The binder covers a patch of a phosphodiester glycosidase domain-containing protein from Solirubrobacterales, made up of strands near the start of the target chain and loops from much further along it. The binder is a helical miniprotein of 92 residues. All structures and outcomes described here are predictions, with no measured affinities behind them.

Target sequence, possibly one domain of the protein: MAGDGLRYELMRARTRDGGETTVYLVRHPRATTRLRVRCFERPTRLDHWCAEQGRAEAIVAGFFLRDPHRPLGEVVVDGSPVPHEPVAAPWGPLRACVHADGDGSVRLAARRELPVDPAGDLVQAGPLLVCDGASVVDGDDREGFSAGAGQFDSDITSACHPRCALGVADDELLALCCDGRRSGVDVGLDLAELARVLIACGARDAINLDGGGSATLVHRGHLLNRPYAAENQPAPESRPIATALLFEPA

Starting design: MGPLEKSVEIFDHFVDRGDLEDALDRATLHALLMIEDSDASDEDKEELLEQFKELHKELKAAIQNPDNPPSVEEVRERLEELAEKGQKVLDR

Predicted structure:
């Protein structure tokens, strides 16, 4: 069979302080890929779900609360809003989204820049990492991740962590994940480093997705990344999550 | 060096920095993905995928057995032998 045009890469990245980490990248041709948001009714291990459903390509999407289980930030599927925990005021309009509007377009933008009633699929995540080929990570808390940290298990704006991101290049969607939490082997990336890696991979625009112990990238039905629940504590399986981005044949 | 033979480089990198089981897991996954991405026939892919999965299962069980775990070199030799054989199949 002719290939589906997907390209997998494993890379090593260095941090500013001389550490290293593993970066996994899957390049999806935009012309033949439909991006979808999946919201799970129950906490879900993405790679297990993909195996059960016969899905091959997915990445964790937005943040979530565990008790009760629900997305943190807005989610829309096929134009229908999904119950969620709102982003703490005043950050909701500023918190970045992935918007796949059903006609094949994918936009990464602050919520306020997107339609009030979006068509297709939307998931709130963030922060934005790359706009127009340049990093927008500048140390300002423009999307309220530090100020709103009470809604998260940890402050994601500093330090190296396992990370997931979606990039949009001219002809490709970029599904990217890095390992972390393993001293001397995979230390993770901070947001500025993540933005630089995405630019080096060809991203014109990019957005941060959920990470840390929730980091999950599935390619050809395989979990690519090595999950760590805490520093130097490997997890035997992926963490259950609330939302995912699916990469489907179009 | 071909894409399957690169799995041995991945093994060597991670065995030096991580541990034997991690190195095996990462190298095996790379090999499986390179086989799936190859232009080989569906029959050759299925056979190679099964061979790498069987090798991984055997070696992982051996590594996890505290009574007589294999050496790094024993694991490496097994991986390298299959990677070289598989690369010849992919290069046909």
């Amino acid at each position: 069979m002719a290939g589906d045009g997907l390209r997998y890469e494993l890379m090593r990245a260095r941090t500013r302080d001389g550490g290293e980490t593993t970066v996994y990248l899957v390049r999806h041709p935009r012309a033949t890929t439909r991006l979808r948001v999946r919201c799970f009714e129950r906490p879900t291990r993405l790679d297990h779900w993909c195996a059960e459903q016969g899905r091959a390509e997915a990445i964790v999407a937005g943040f979530f609360l565990r008790d009760p289980h629900r997305p943190l930030g807005e989610v829309v599927v096929d134009g229908s809003p999904v119950p969620h925990e709102p982003v703490a005021a005043p950050w909701g309009p500023l918190r970045a989204c992935v918007h796949a509007d059903g006609d094949g377009s994918v936009r990464l933008a602050a919520r306020r820049e997107l339609p009030v009633d979006p068509a297709g699929d939307l998931v709130q995540a963030g922060p934005l990492l790359v706009c127009d080929g340049a990093s927008v990570v500048d140390g300002d808390d423009r999307e309220g991740f530090s100020a709103g940290a009470g809604q998260f298990d940890s402050d994601i704006t500093s330090a190296c962590h396992p990370r997931c991101a979606l990039g949009v290049a001219d002809d490709e969607l970029l599904a990217l994940c890095c390992d972390g939490r393993r001293s001397g082997v995979d230390v993770g990336l901070d947001l500025a480093e993540l933005a630089r890696v995405l630019i080096a991979c060809g991203a014109r625009d990019a957005i941060n997705l959920d990470g840390g112990g929730s980091a999950t990238l599935v390619h050809r039905g395989h979990l690519l990344n090595r999950p760590y629940a805490a520093e130097n504590q490997p997890a035997p399986e992926s963490r259950p999550i609330a939302t995912a981005l699916l990469f489907e044949p179009a | 060096m071909g894409p399957l033979e690169k799995s041995v480089e991945i093994f060597d990198h991670f065995v030096d920095r991580g541990d034997l089981e991690d190195a095996l897991d990462r190298a095996t996954l790379h090999a499986l993905l390179m086989i799936e991405d190859s232009d080989a026939s569906d029959e050759d892919k299925e056979e190679l995928l099964e061979q790498f999965k069987e090798l991984h299962k055997e070696l992982k069980a051996a590594i996890q057995n505290p009574d007589n775990p294999p050496s790094v070199e024993e694991v490496r030799e097994r991986l390298e032998e299959l990677a070289e054989k598989g690369q010849k199949v992919l290069d046909r």

The patch is rich in arginine, with target R12, R182, R220 and R226 lying among residues such as Y8, L10, H219 and H222. In the starting design, which is the first running best, helix 2 makes most of the contacts. Binder D19, D22, D25 and D37 form salt bridges to target arginines, while binder L29, L33 and M34 supply nonpolar contact.

## Trial 1: G18E and L55I

G18E with L55I gives a poorer predicted binder than the starting design. In helix 2, binder G18 only grazes target R182 and V185, whereas E18 lies against R182 and forms a salt bridge with it. Position 55, in helix 3, has no lasting target contact with either side chain. The added salt bridge does not explain the decline, which might instead reflect a cost within the binder's fold. Neither change is kept.

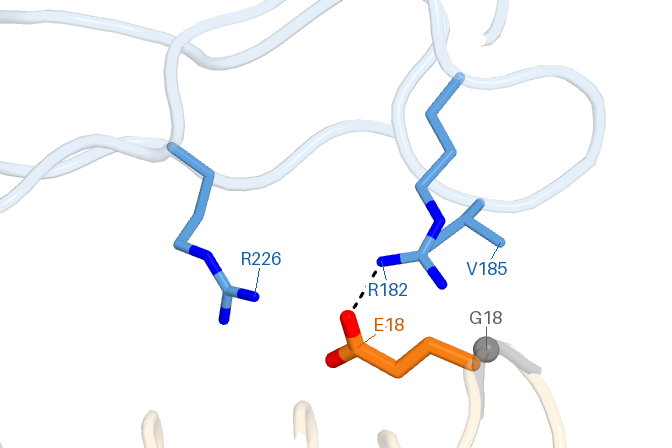
G18E near target R182, V185 and R226, with the old side chain in gray, the new one in orange and target residues in blue. Here and below, any dashes link polar atoms that lie close in one sampled model; a bond that most other predictions lack is treated as absent in the text.

## Trial 2: F11Q and H30S

The design carrying F11Q and H30S ranks higher and becomes the running best. In helix 1, binder F11 has no stable target contact, but Q11 rests against target L10. In helix 2, H30 only brushes target Y8, while the smaller S30 sits against it and forms a hydrogen bond.

The binder also shifts on the target: its I10 gains contact with target L10, M11 and R12, its H13 loses contact with R12, and its R17 moves away from the like charge of R12. Removing bulky rings may let the helices settle closer to the strand, though the two changes cannot be credited separately.

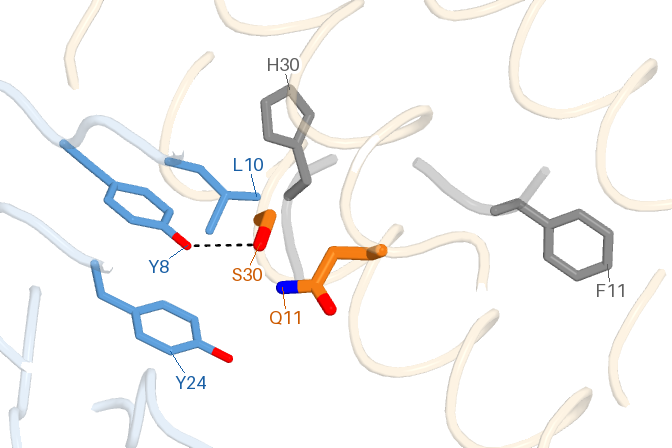
H30S and F11Q with target Y8, L10 and Y24.

## Trial 3: D22E

D22E is predicted to be neutral. Binder D22, in helix 2, forms a salt bridge with target R226, and E22 preserves it while also lying against the arginine. Either length of acidic side chain appears to serve here. The running best retains D22.

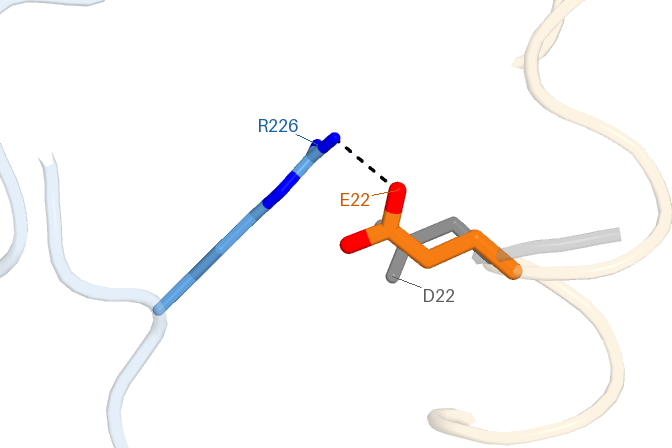
D22E beside target R226.

## Trial 4: Q11R

Q11R makes the design less likely to bind, by the model, and is dropped. The contact between binder Q11 and target L10 disappears, and R11 finds no steady partner. Binder R26 also loses a hydrogen bond to the backbone of target L224. A long, positive side chain may be hard to accommodate on a surface already rich in arginine.

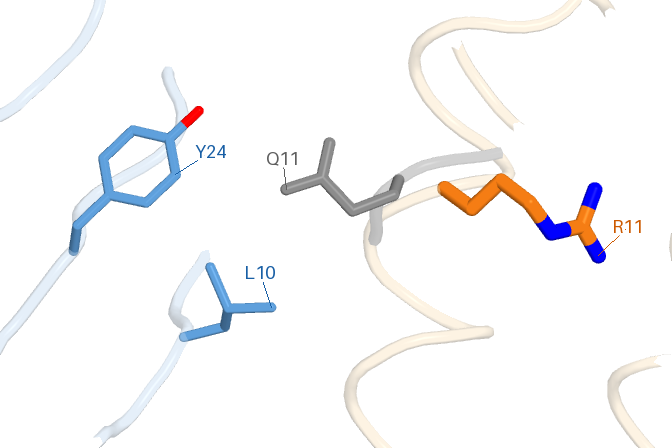
Q11R with target L10 and Y24.

## Trial 5: E36K and D42A

Together, E36K and D42A are predicted to diminish binding sharply. Position 36, in helix 2, lies against target R220 before and after, but a positive charge now replaces a negative one beside that arginine. In helix 3, A42 lacks the faint contact of D42 with target A2, and elsewhere binder I10 loses touch with target M11. Charge repulsion is a plausible cause, although D42A may contribute. Both changes are discarded.

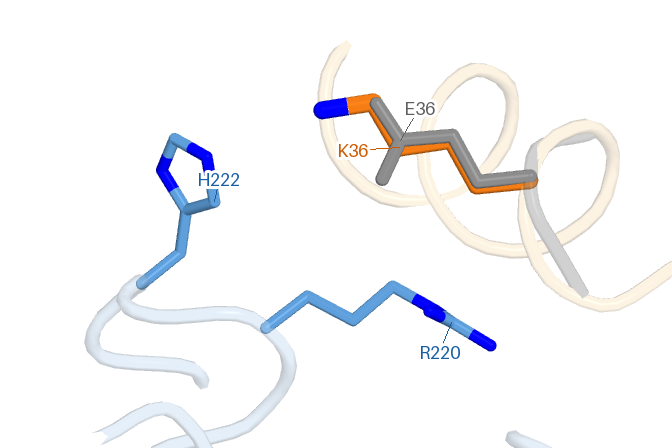
E36K near target R220 and H222.

## Trial 6: L33R and E36Y

With L33R and E36Y, the design ranks far lower, and the model cannot place it reliably on the target. In the running best, binder L33 in helix 2 nestles against target Y8, H219 and R220, with E36 also against R220. Arginine would bring a positive charge into the leucine's niche, and tyrosine would remove a neighbouring negative one. Either could be responsible, and neither is carried forward.

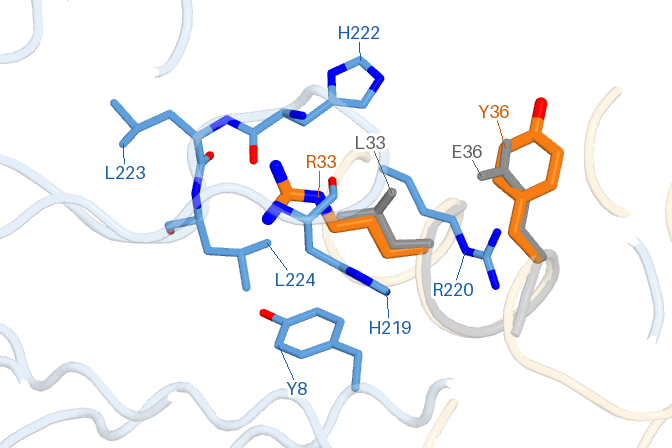
L33R and E36Y laid onto the earlier design's pose, with target Y8, H219, R220, H222, L223 and L224.

## Trial 7: I10W and D37T

I10W combined with D37T is predicted to be strongly deleterious, leaving no trustworthy model of the complex. Binder I10 in the running best lies along target L10, M11 and R12. Binder D37, in helix 2, touches target L6, hydrogen-bonds to H219 and the Y8 backbone, and forms a salt bridge with R220. Threonine is uncharged and probably cannot sustain that network, while tryptophan may be too large against the strand. The running best stands.

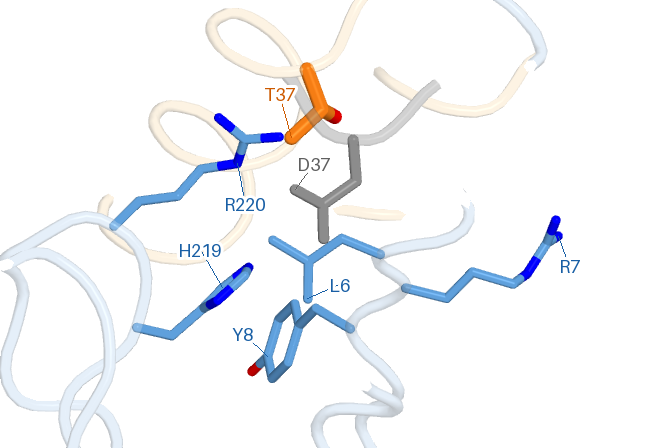
D37T with target L6, R7, Y8, H219 and R220.

## Trial 8: S7T and F14I

S7T plus F14I yields a much poorer predicted binder, and the pair is dropped. Position 7, in helix 1, only skims target L10 as serine or threonine, and loop position 14 has no persistent contact in either design. The differences lie elsewhere. Binder I10 comes away from target L10, M11 and R12, while binder R26 gains a hydrogen bond to target T22 and a salt bridge to D179 but approaches the like charge of R182. The new beta-branched side chains may disturb how helix 1 sits, at a cost the polar gains do not offset.

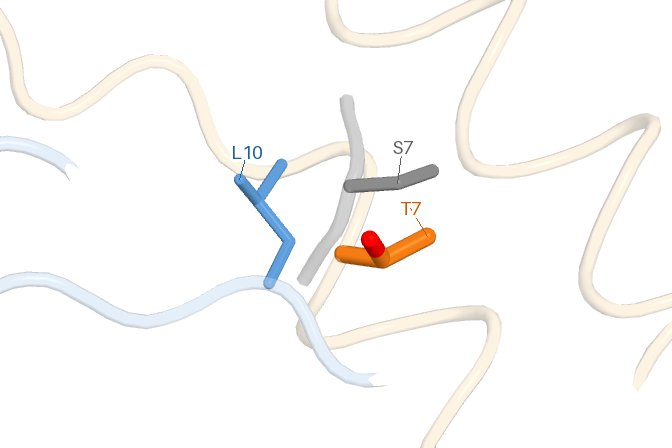
S7T beside target L10.

## Trial 9: L29Y and E36W

The L29Y and E36W variant is far less likely to bind, by the model, and its position on the target is uncertain. In the running best, binder L29 and E36 lie on helix 2, against target H222 and R220 respectively. Large aromatic rings might crowd this target loop, and tryptophan also removes the negative charge near R220. Neither change is retained.

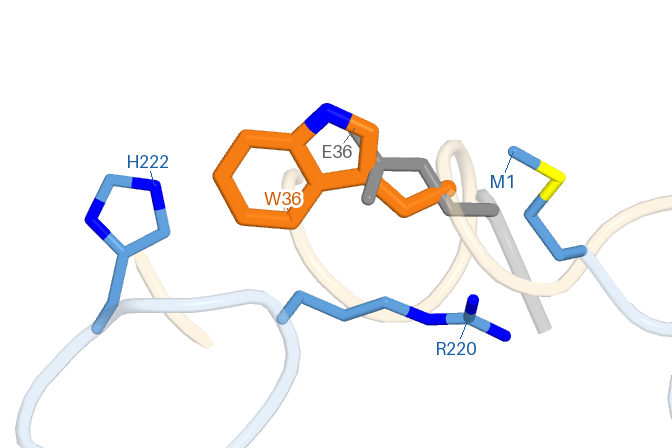
E36W with target M1, R220 and H222.

## Trial 10: L49K

L49K is predicted to boost binding and joins the running best. Binder position 49, in helix 3, makes no steady target contact as leucine or lysine, so the interface contacts do not explain the gain. An indirect effect on the binder's fold or surface charge is possible.

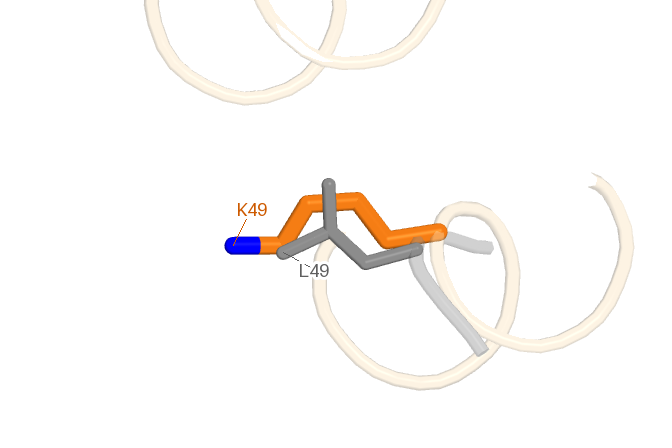
L49K, with no target residue close enough to be drawn.

## Trial 11: I10M and L29S

Combining I10M with L29S gives a design that ranks much lower and has no dependable docked arrangement. The changes replace binder I10, which covers target L10, M11 and R12, and binder L29, which leans on target H222. Methionine is more flexible than isoleucine and serine offers far less nonpolar surface than leucine, so both sides of the interface may loosen at once. The running best is unchanged.

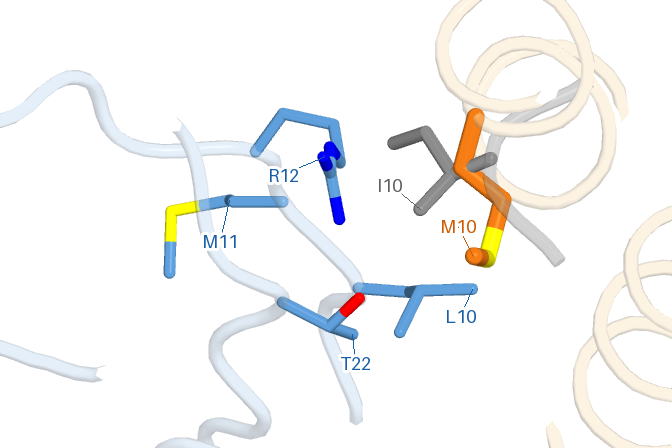
I10M with target L10, M11, R12 and T22.

## Trial 12: S7A and M34I

S7A with M34I produces a better predicted binder, which becomes the running best. Binder S7 by now rests against target L10, and A7 does the same. In helix 2, M34 reaches target Y8, E9 and L10, whereas I34 touches only Y8, so the gain does not come from broader contact. Alanine may stabilize helix 1 and suit the neighbouring leucine, or the less flexible isoleucine may fit well against the tyrosine; the trial does not separate these effects.

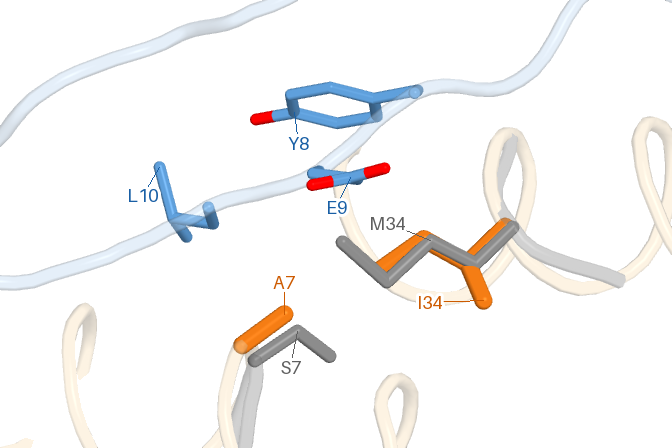
M34I and S7A with target Y8, E9 and L10.

## Trial 13: L33T and I34L

A large drop in predicted binding follows L33T and I34L, and the model finds no convincing placement. Binder L33 in the running best fits among target Y8, H219, R220 and H222, with I34 adjoining Y8. The shorter, more polar threonine would probably leave that niche underfilled, though the altered branching at position 34 could also matter. Both changes are set aside.

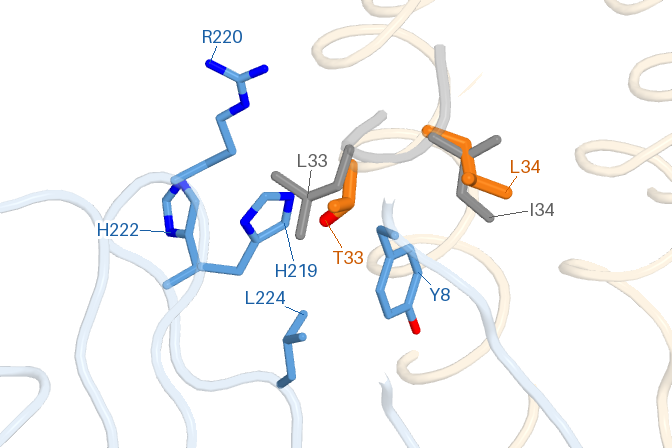
L33T and I34L with target Y8, H219, R220, H222 and L224.

## Trial 14: D37A

D37A is predicted to be highly deleterious, with no reliable bound arrangement remaining, and is not kept. Binder D37 contacts target L6 and R7, hydrogen-bonds to the Y8 backbone and H219, and pairs with R220. Alanine has no carboxylate to make these polar links. This single change suggests that the aspartate anchors helix 2 to both segments of the target, consistent with the earlier variant containing D37T.

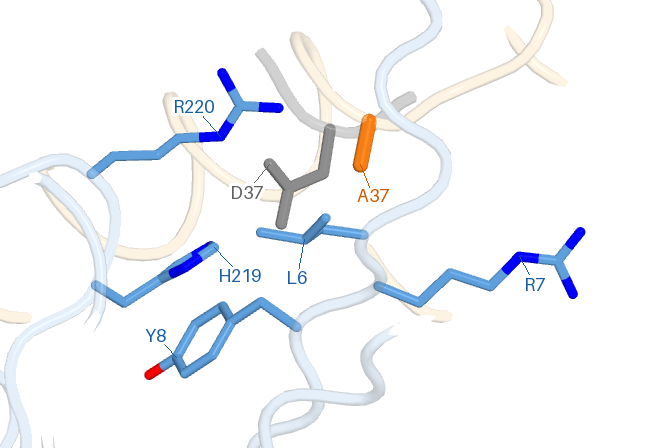
D37A with target L6, R7, Y8, H219 and R220.

## Trial 15: A23L and L29I

A23L paired with L29I ranks far below the running best and is discarded. In helix 2, binder A23 has a marginal contact with target R226 that L23 does not maintain, while I29 still meets target H222 as L29 does. Binder A7 also loses contact with target L10. These small differences do not readily explain so large a decline, although added bulk or altered branching might affect how the helices sit.

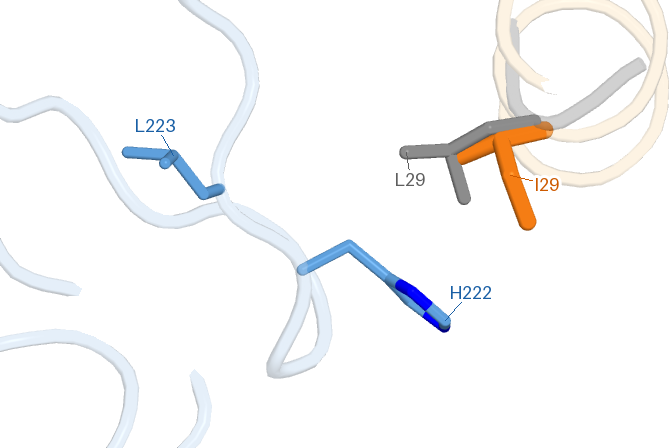
L29I near target H222 and L223.

## What the predictions favor

The best design overall comes from trial 12 and carries S7A, F11Q, H30S, M34I and L49K. It ranks far above the starting design, and its interface is predicted with confidence.

Final design: MGPLEKAVEIQDHFVDRGDLEDALDRATLSALLIIEDSDASDEDKEELKEQFKELHKELKAAIQNPDNPPSVEEVRERLEELAEKGQKVLDR

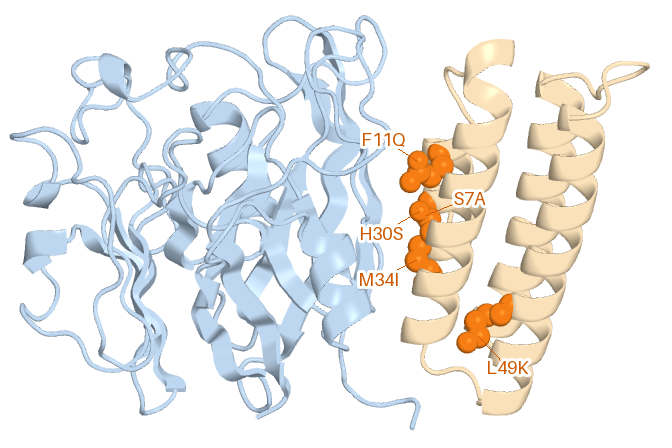
The final complex, with the target in pale blue, the binder in pale orange and side chains that differ from the start as orange spheres.

The predictions favor a helix 2 held by aspartate at binder position 37, which links the target's Y8 backbone, H219 and R220. Around it, they favor leucines at 33 and 29 against the target's H219 to H222 stretch, and serine at 30 and isoleucine at 34 against target Y8. On helix 1, a small alanine at 7, isoleucine at 10 and a neutral glutamine at 11 cover target L10, with binder I10 and F14 reaching target R12. Apart from D37 and Q11, these preferences rest on paired changes.

Acidic side chains complement the target's arginines: binder D19 meets R182, D22 meets R226, E36 meets R220 and D39 meets R7. Glutamate serves equally at 22, but an extra salt bridge need not improve predicted binding, as the G18E variant shows. Lysine at 49 is favored without touching the target.

The clearest things to avoid are losing the carboxylate at binder position 37 and placing arginine at 11. Variants with a positive charge at 33 or 36, bulky aromatics at 10, 29 or 36, or small polar replacements for L29 or L33 are also strongly disfavored, though each includes a second change. Even conservative swaps at 7, 10 and 29 occur in much poorer predicted binders, suggesting that this surface is selective about shape as well as charge.